The target is the quinoprotein dehydrogenase-associated SoxYZ-like carrier from Pseudomonadota.

Target sequence: MCYIKQLDTKFLAAIGIWMLFVTSISHAATNDPDPNSSPEWKAIKLMMFGERKINPDGNGVVRLFLNTKADDASTVPVMVNGLIDQTSEKYIKTLYLIVEGNPSPIAGVFHFSPRSGRMKVETRLRFEQFSFVRAVAETNDGELYISQRYVHASGGCSSPGGKNKLSESLLGKIRFRIDDVVEFNRPVLVQMQVRHPNESSLAADFDVNRVPQFVRNVAVTYNENMVMTAQVDFSLSDNPLFVFYFVPEEEGELKVRVEDTHDKVFERSVFIGEGVVASGS

Starting binder sequence: SEEEEEKELKDLAKKIASKLEDDKMKKRLDNFVEFFIDNKNHDLRRQLVKALELFDEQIVPNKKKGDKESIDEDFERFLKMMARIARFIIRFR

Every structure and binding outcome here comes from computation, not from experimental measurement.

Trial 1 makes the substitution R84Q in the binder's fourth helix. Predicted engagement of the target is essentially unchanged. The arginine lies against target P103 and hydrogen-bonds to its backbone, whereas the shorter, neutral glutamine rests on target S104. Binder M81 also picks up target P105, so the lost and gained contacts may roughly cancel. The starting sequence remains the working design.

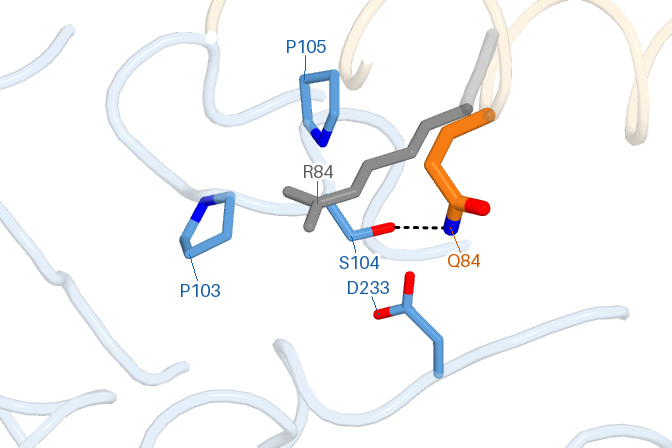
R84Q near target P103, S104, P105 and D233, with the old side chain in gray, the new one in orange and target residues in blue. These views use one predicted model apiece and draw its polar contacts as dashes; the text counts only contacts that most of the models share.

Trial 2 tries F88D, also in helix 4. Against the working design, this variant loses on predicted affinity. The phenylalanine covers target I106, V109 and Q231, a largely nonpolar patch. With aspartate, no reliable binding pose emerges, so there are no new contacts to compare. A small, charged side chain is probably a poor cover for a greasy surface, since it is costly to strip of water. F88 stays.

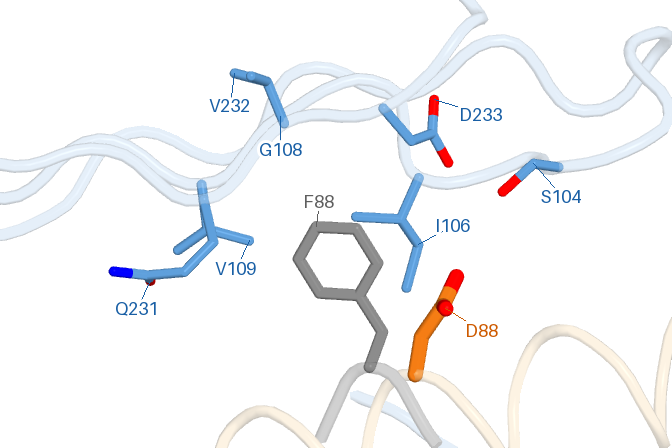
F88D with the surrounding target residues, including I106, V109 and Q231.

Trial 3 is F78L, earlier in the same helix. The variant's modelled hold on the target is looser than the working design's. F78 sits against target A43, and the leucine version cannot be placed on the target with confidence. Leucine is still hydrophobic, so the ring's size or shape may matter, either at the interface or in supporting the binder's own helices. That small contact alone doesn't explain the result. F78 is kept.

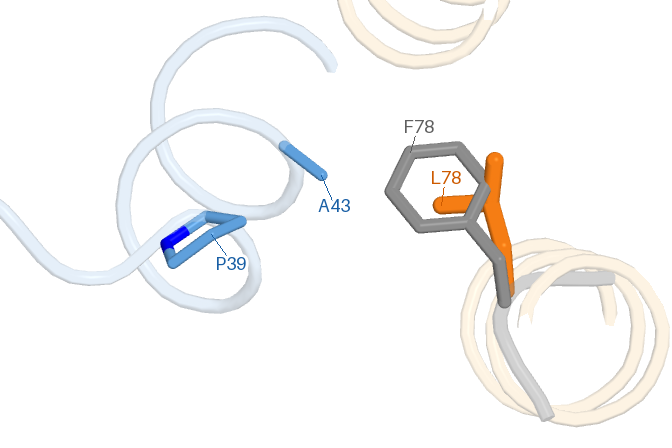
F78L near target P39 and A43, with the variant laid onto the earlier design's pose.

Trial 4 brings in M82V, again in helix 4. Computed engagement stays about where it was. The methionine only grazes target M47, while valine settles against it, and binder R84 adds a contact with target S104. Either nonpolar side chain seems acceptable here, but the closer fit brings no clear gain, and M82 remains.

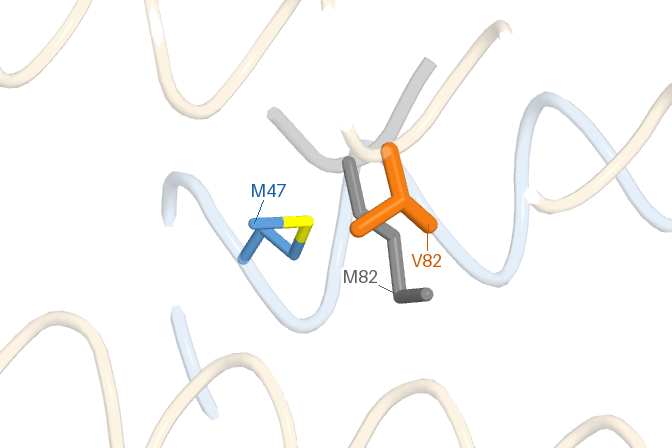
M82V beside target M47.

Trial 5 tests I89V, toward the end of helix 4. It ties with the working design on predicted affinity. Isoleucine nestles against target M47 and M48, and valine, one carbon smaller, only brushes them. Binder R84 again gains target S104. The position appears to tolerate a little less nonpolar bulk, though the working design keeps I89.

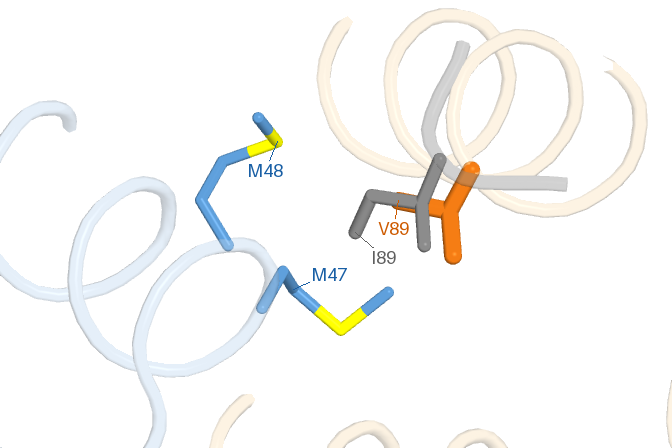
I89V next to target M47 and M48.

Trial 6 moves to helix 3 with L54Q. Compared with the working design, its predicted grip is weaker. Leucine lies across K42 and A43 of a target helix, where both the lysine's carbon stem and the alanine's methyl offer nonpolar surface. The glutamine variant has no dependable pose. Likely, an amide in this spot gives up water without finding a good hydrogen-bond partner. L54 stays.

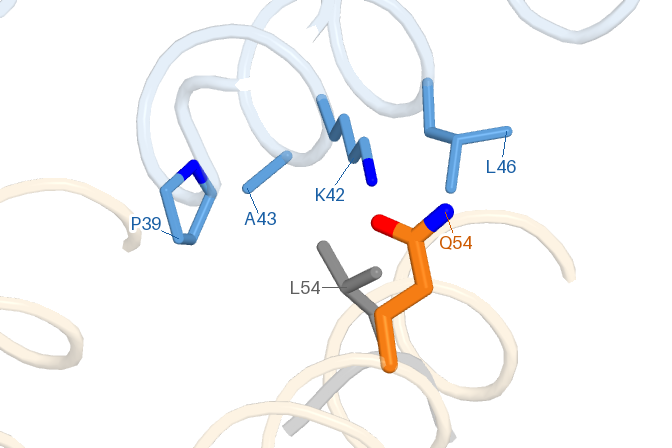
L54Q among target P39, K42, A43 and L46.

Trial 7 pairs F88Y with I89Y. Predicted engagement wanes. The original residues together cover target M47, M48, I106, V109 and Q231, and the double tyrosine variant yields no trustworthy complex. The added hydroxyl at binder 88 could be awkward to bury, or the ring at 89 could be too bulky, but this trial cannot separate the two. Neither substitution is kept.

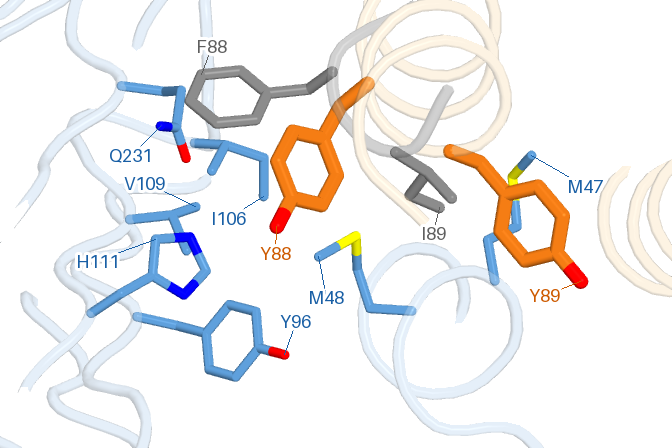
F88Y and I89Y with nearby target residues, including M47, M48, I106, V109 and Q231.

Trial 8 is Q58E, in helix 3. On computed affinity, it draws level with the working design. The glutamine's hydrogen bond to target K42 becomes a salt bridge. That looks like an upgrade on paper, but charge pairs near solvent often yield little because water already stabilizes both partners. Q58 is retained.

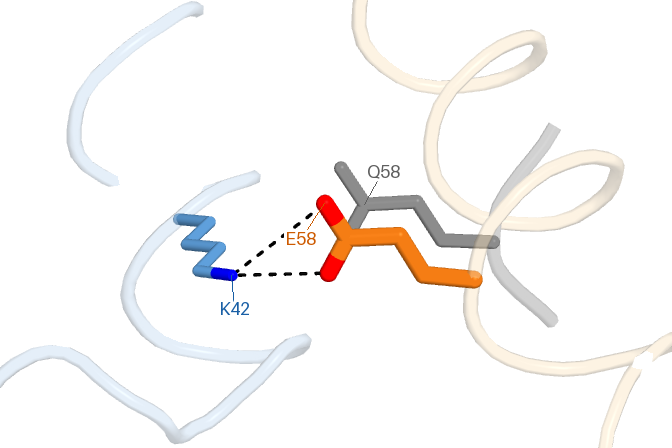
Q58E facing target K42.

Trial 9 returns to binder position 54 with L54N. Its modelled hold is looser than the working design's. Asparagine replaces the leucine that covers target K42 and A43, and the binding pose becomes uncertain, as it does with glutamine. Asparagine is also a poor helix former, but glutamine is a good one, so polarity is the likelier shared cause. Leucine stays in place.

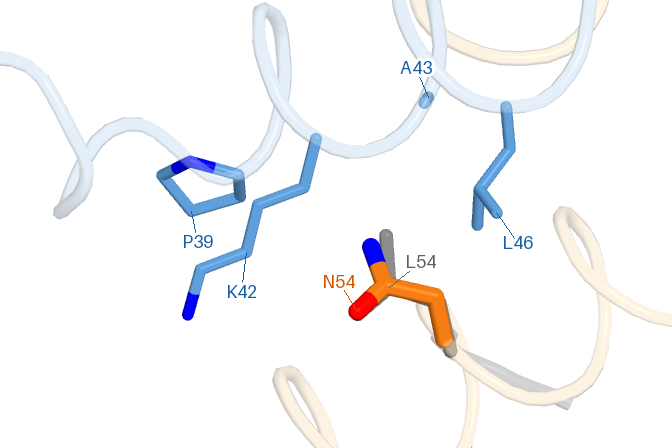
L54N among target P39, K42, A43 and L46.

Trial 10 makes Q47R, in helix 3. Predicted engagement intensifies. The glutamine rests on target L46, M47 and G50 and hydrogen-bonds to the L46 backbone. Arginine keeps that packing but bonds to the backbone of target M47 and M48 instead. These residues lie at the C-terminal end of a target helix, where free carbonyls should welcome a long, positively charged donor. Binder A51 also gains target M47, and binder M82 gains target A43. Q47R enters the working design.

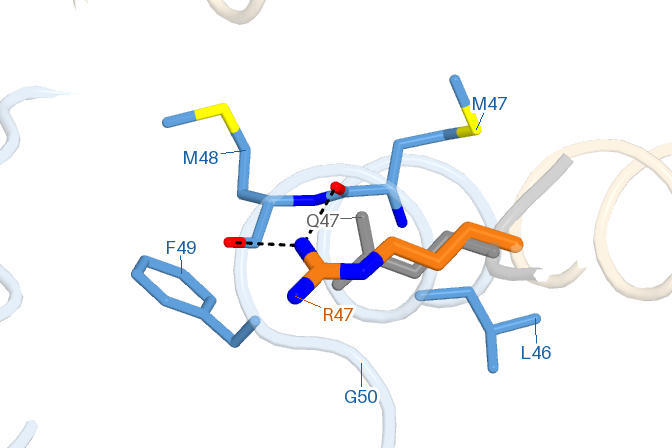
Q47R alongside target L46, M47, M48, F49 and G50.

Trial 11 repeats R84Q, now with R47 in the binder. Against the working design, it wins on predicted affinity. R84 bonds to the target's P103 backbone and leans on S104. Q84 instead hydrogen-bonds to target S104, D233 and the I106 backbone while packing against S104 and I106, although binder I85 loses target P105. A compact amide that both donates and accepts hydrogen bonds seems well matched to this loop.

The same substitution only ties in trial 1, where this network is absent. The two backgrounds differ only by Q47R, which may seat the binder so that glutamine can reach its partners. R84Q is carried forward.

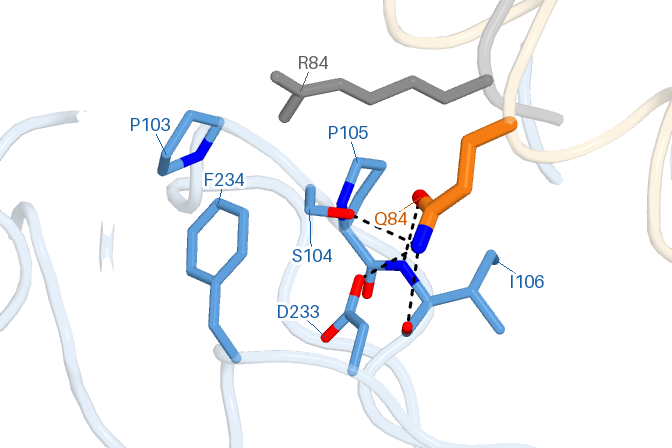
R84Q beside target P103, S104, P105, I106 and D233.

Trial 12 combines F36I in helix 2 with R47Y in helix 3. Judged against the working design, the predicted hold slackens. Binder F36 reaches target M47, but isoleucine makes no lasting contact. Tyrosine still lies on target L46 and G50, yet loses the arginine's packing on target M47 and its backbone hydrogen bonds. Binder M82 also comes off target A43. Both substitutions uncover target M47, so either could be responsible, and both are dropped.

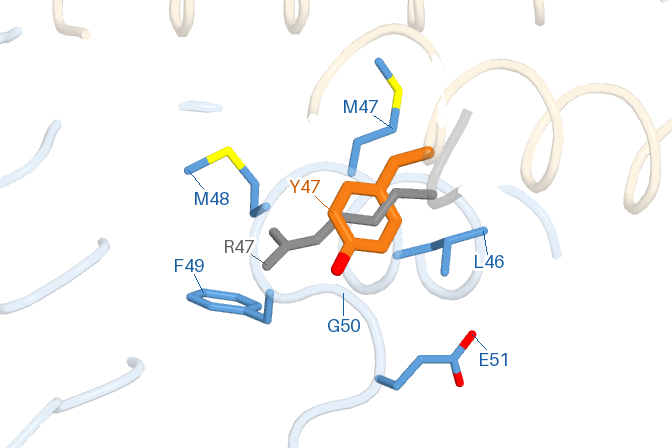
R47Y with target L46, M47, M48, G50 and E51.

Trial 13 pairs A51V in helix 3 with F88I in helix 4. Computed engagement grows stronger. Alanine touches only target M47, whereas valine's extra methyl groups also reach target A43 and L46. Isoleucine at binder 88 keeps target I106 and V109 and trades Q231 for M48. Both changes plausibly improve the fit between nonpolar surfaces, but neither is tested alone, so the credit belongs to the pair. Both join the working design.

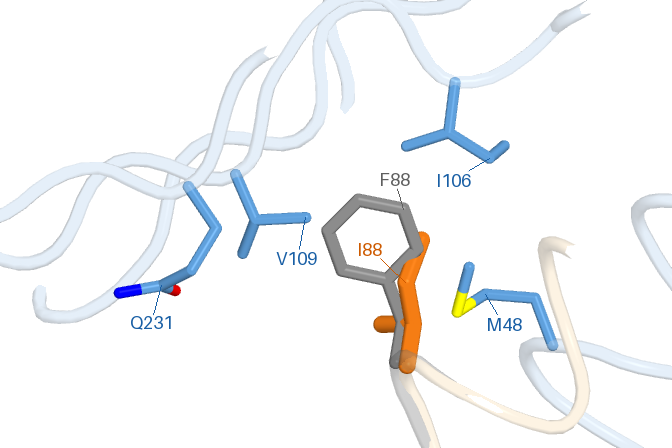
F88I with target M48, I106, V109 and Q231.

Trial 14 tries I89V on this updated background. Predicted affinity is about even with the working design's. Valine keeps the isoleucine's contact with target M48 but lets go of M47, while binder M82 gains target I44. As in trial 5, a slightly smaller nonpolar residue seems to do the job without improving on it, so I89 stays.

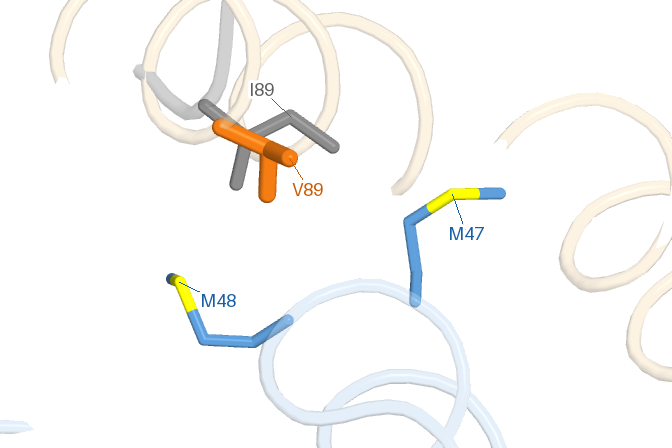
I89V beside target M47 and M48.

Trial 15 combines N31D in helix 2 with K80Q in helix 4. The modelled hold is neither firmer nor looser than the working design's. Neither position touches the target consistently, before or after. The pair makes the binder more negative, apparently with little consequence at these sites, and it is not adopted.

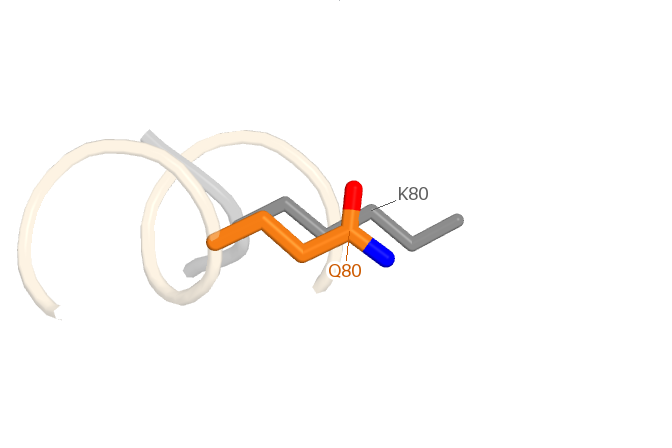
K80Q, with no target residue close enough to be drawn.

Trial 16 takes K80Q alone. Predicted engagement is again much the same. Both lysine and glutamine stay clear of the target, and although binder F92 loses its contact with target H111, there is no evident cost. Together with trial 15, this suggests that N31D also has little effect. K80 remains.

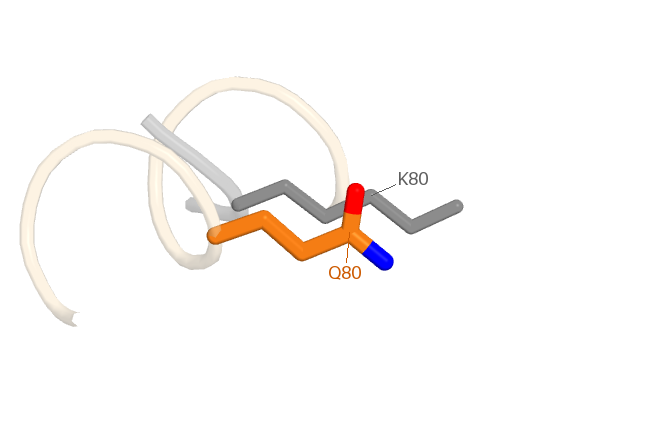
K80Q on its own, with no target residue near enough to show.

Trial 17 is F92Q, near the binder's C-terminus. It ties with the working design on computed affinity. The ring spans target V109, H111 and Q231, while glutamine keeps only H111, and binder L48 and I89 both lose target M47. The contacts don't explain why these losses cost so little, though a terminal position may be exposed enough to accept a polar residue. F92 is kept.

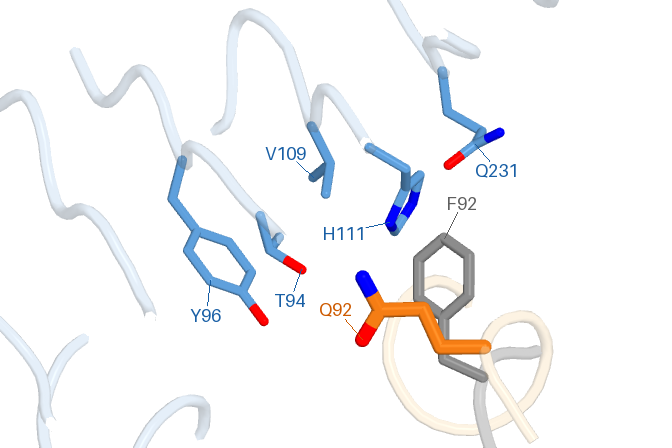
F92Q near target V109, H111 and Q231.

The best design overall comes from trial 13 and carries Q47R, A51V, R84Q and F88I. It is predicted to bind far better than the starting design, with a confidently modelled interface.

Final binder sequence: SEEEEEKELKDLAKKIASKLEDDKMKKRLDNFVEFFIDNKNHDLRRRLVKVLELFDEQIVPNKKKGDKESIDEDFERFLKMMAQIARIIIRFR

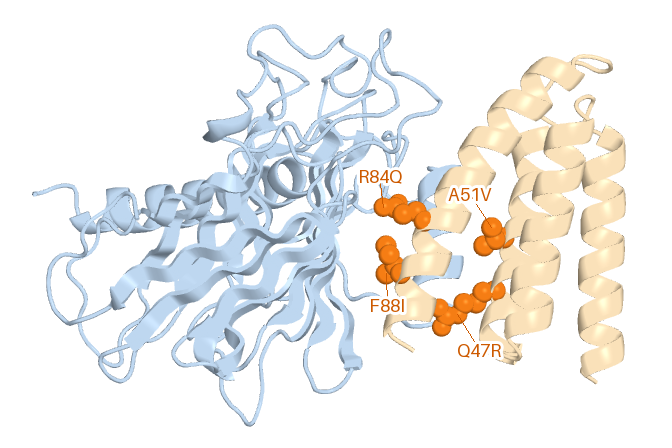
The whole final complex, with the target in pale blue, the binder in pale orange and the side chains that differ from the start as orange spheres.

For this target, the predictions favor nonpolar coverage of its helix from P39 to M48, especially A43 and M47, and of the neighboring I106 and V109. Binder helix 3 supplies L48, V51, L54 and I59, helix 4 supplies M81, M82, I85, I88 and I89, and F36 reaches in from helix 2. Leucine is preferred to either amide at binder 54, and phenylalanine to leucine at 78. Valine at 51 and isoleucine at 88 are favored as a pair.

Around that core, the predictions favor well-placed hydrogen bonds. Binder 47 suits an arginine that reaches the backbone at the end of the target helix. With that in place, binder 84 suits a glutamine that links target S104, I106 and D233. The final model also has binder K50 pairing with target E51, and binder R91 bonding to target N217, though neither binder position is varied.

There is latitude for valine at binder 82 or 89, glutamate at 58, aspartate at 31 and glutamine at 80 or 92, none of which brings a predicted gain. The predictions argue against polar side chains at 54, aspartate at 88, tyrosines at 88 and 89 together, and giving up the binder's F36 and R47 together.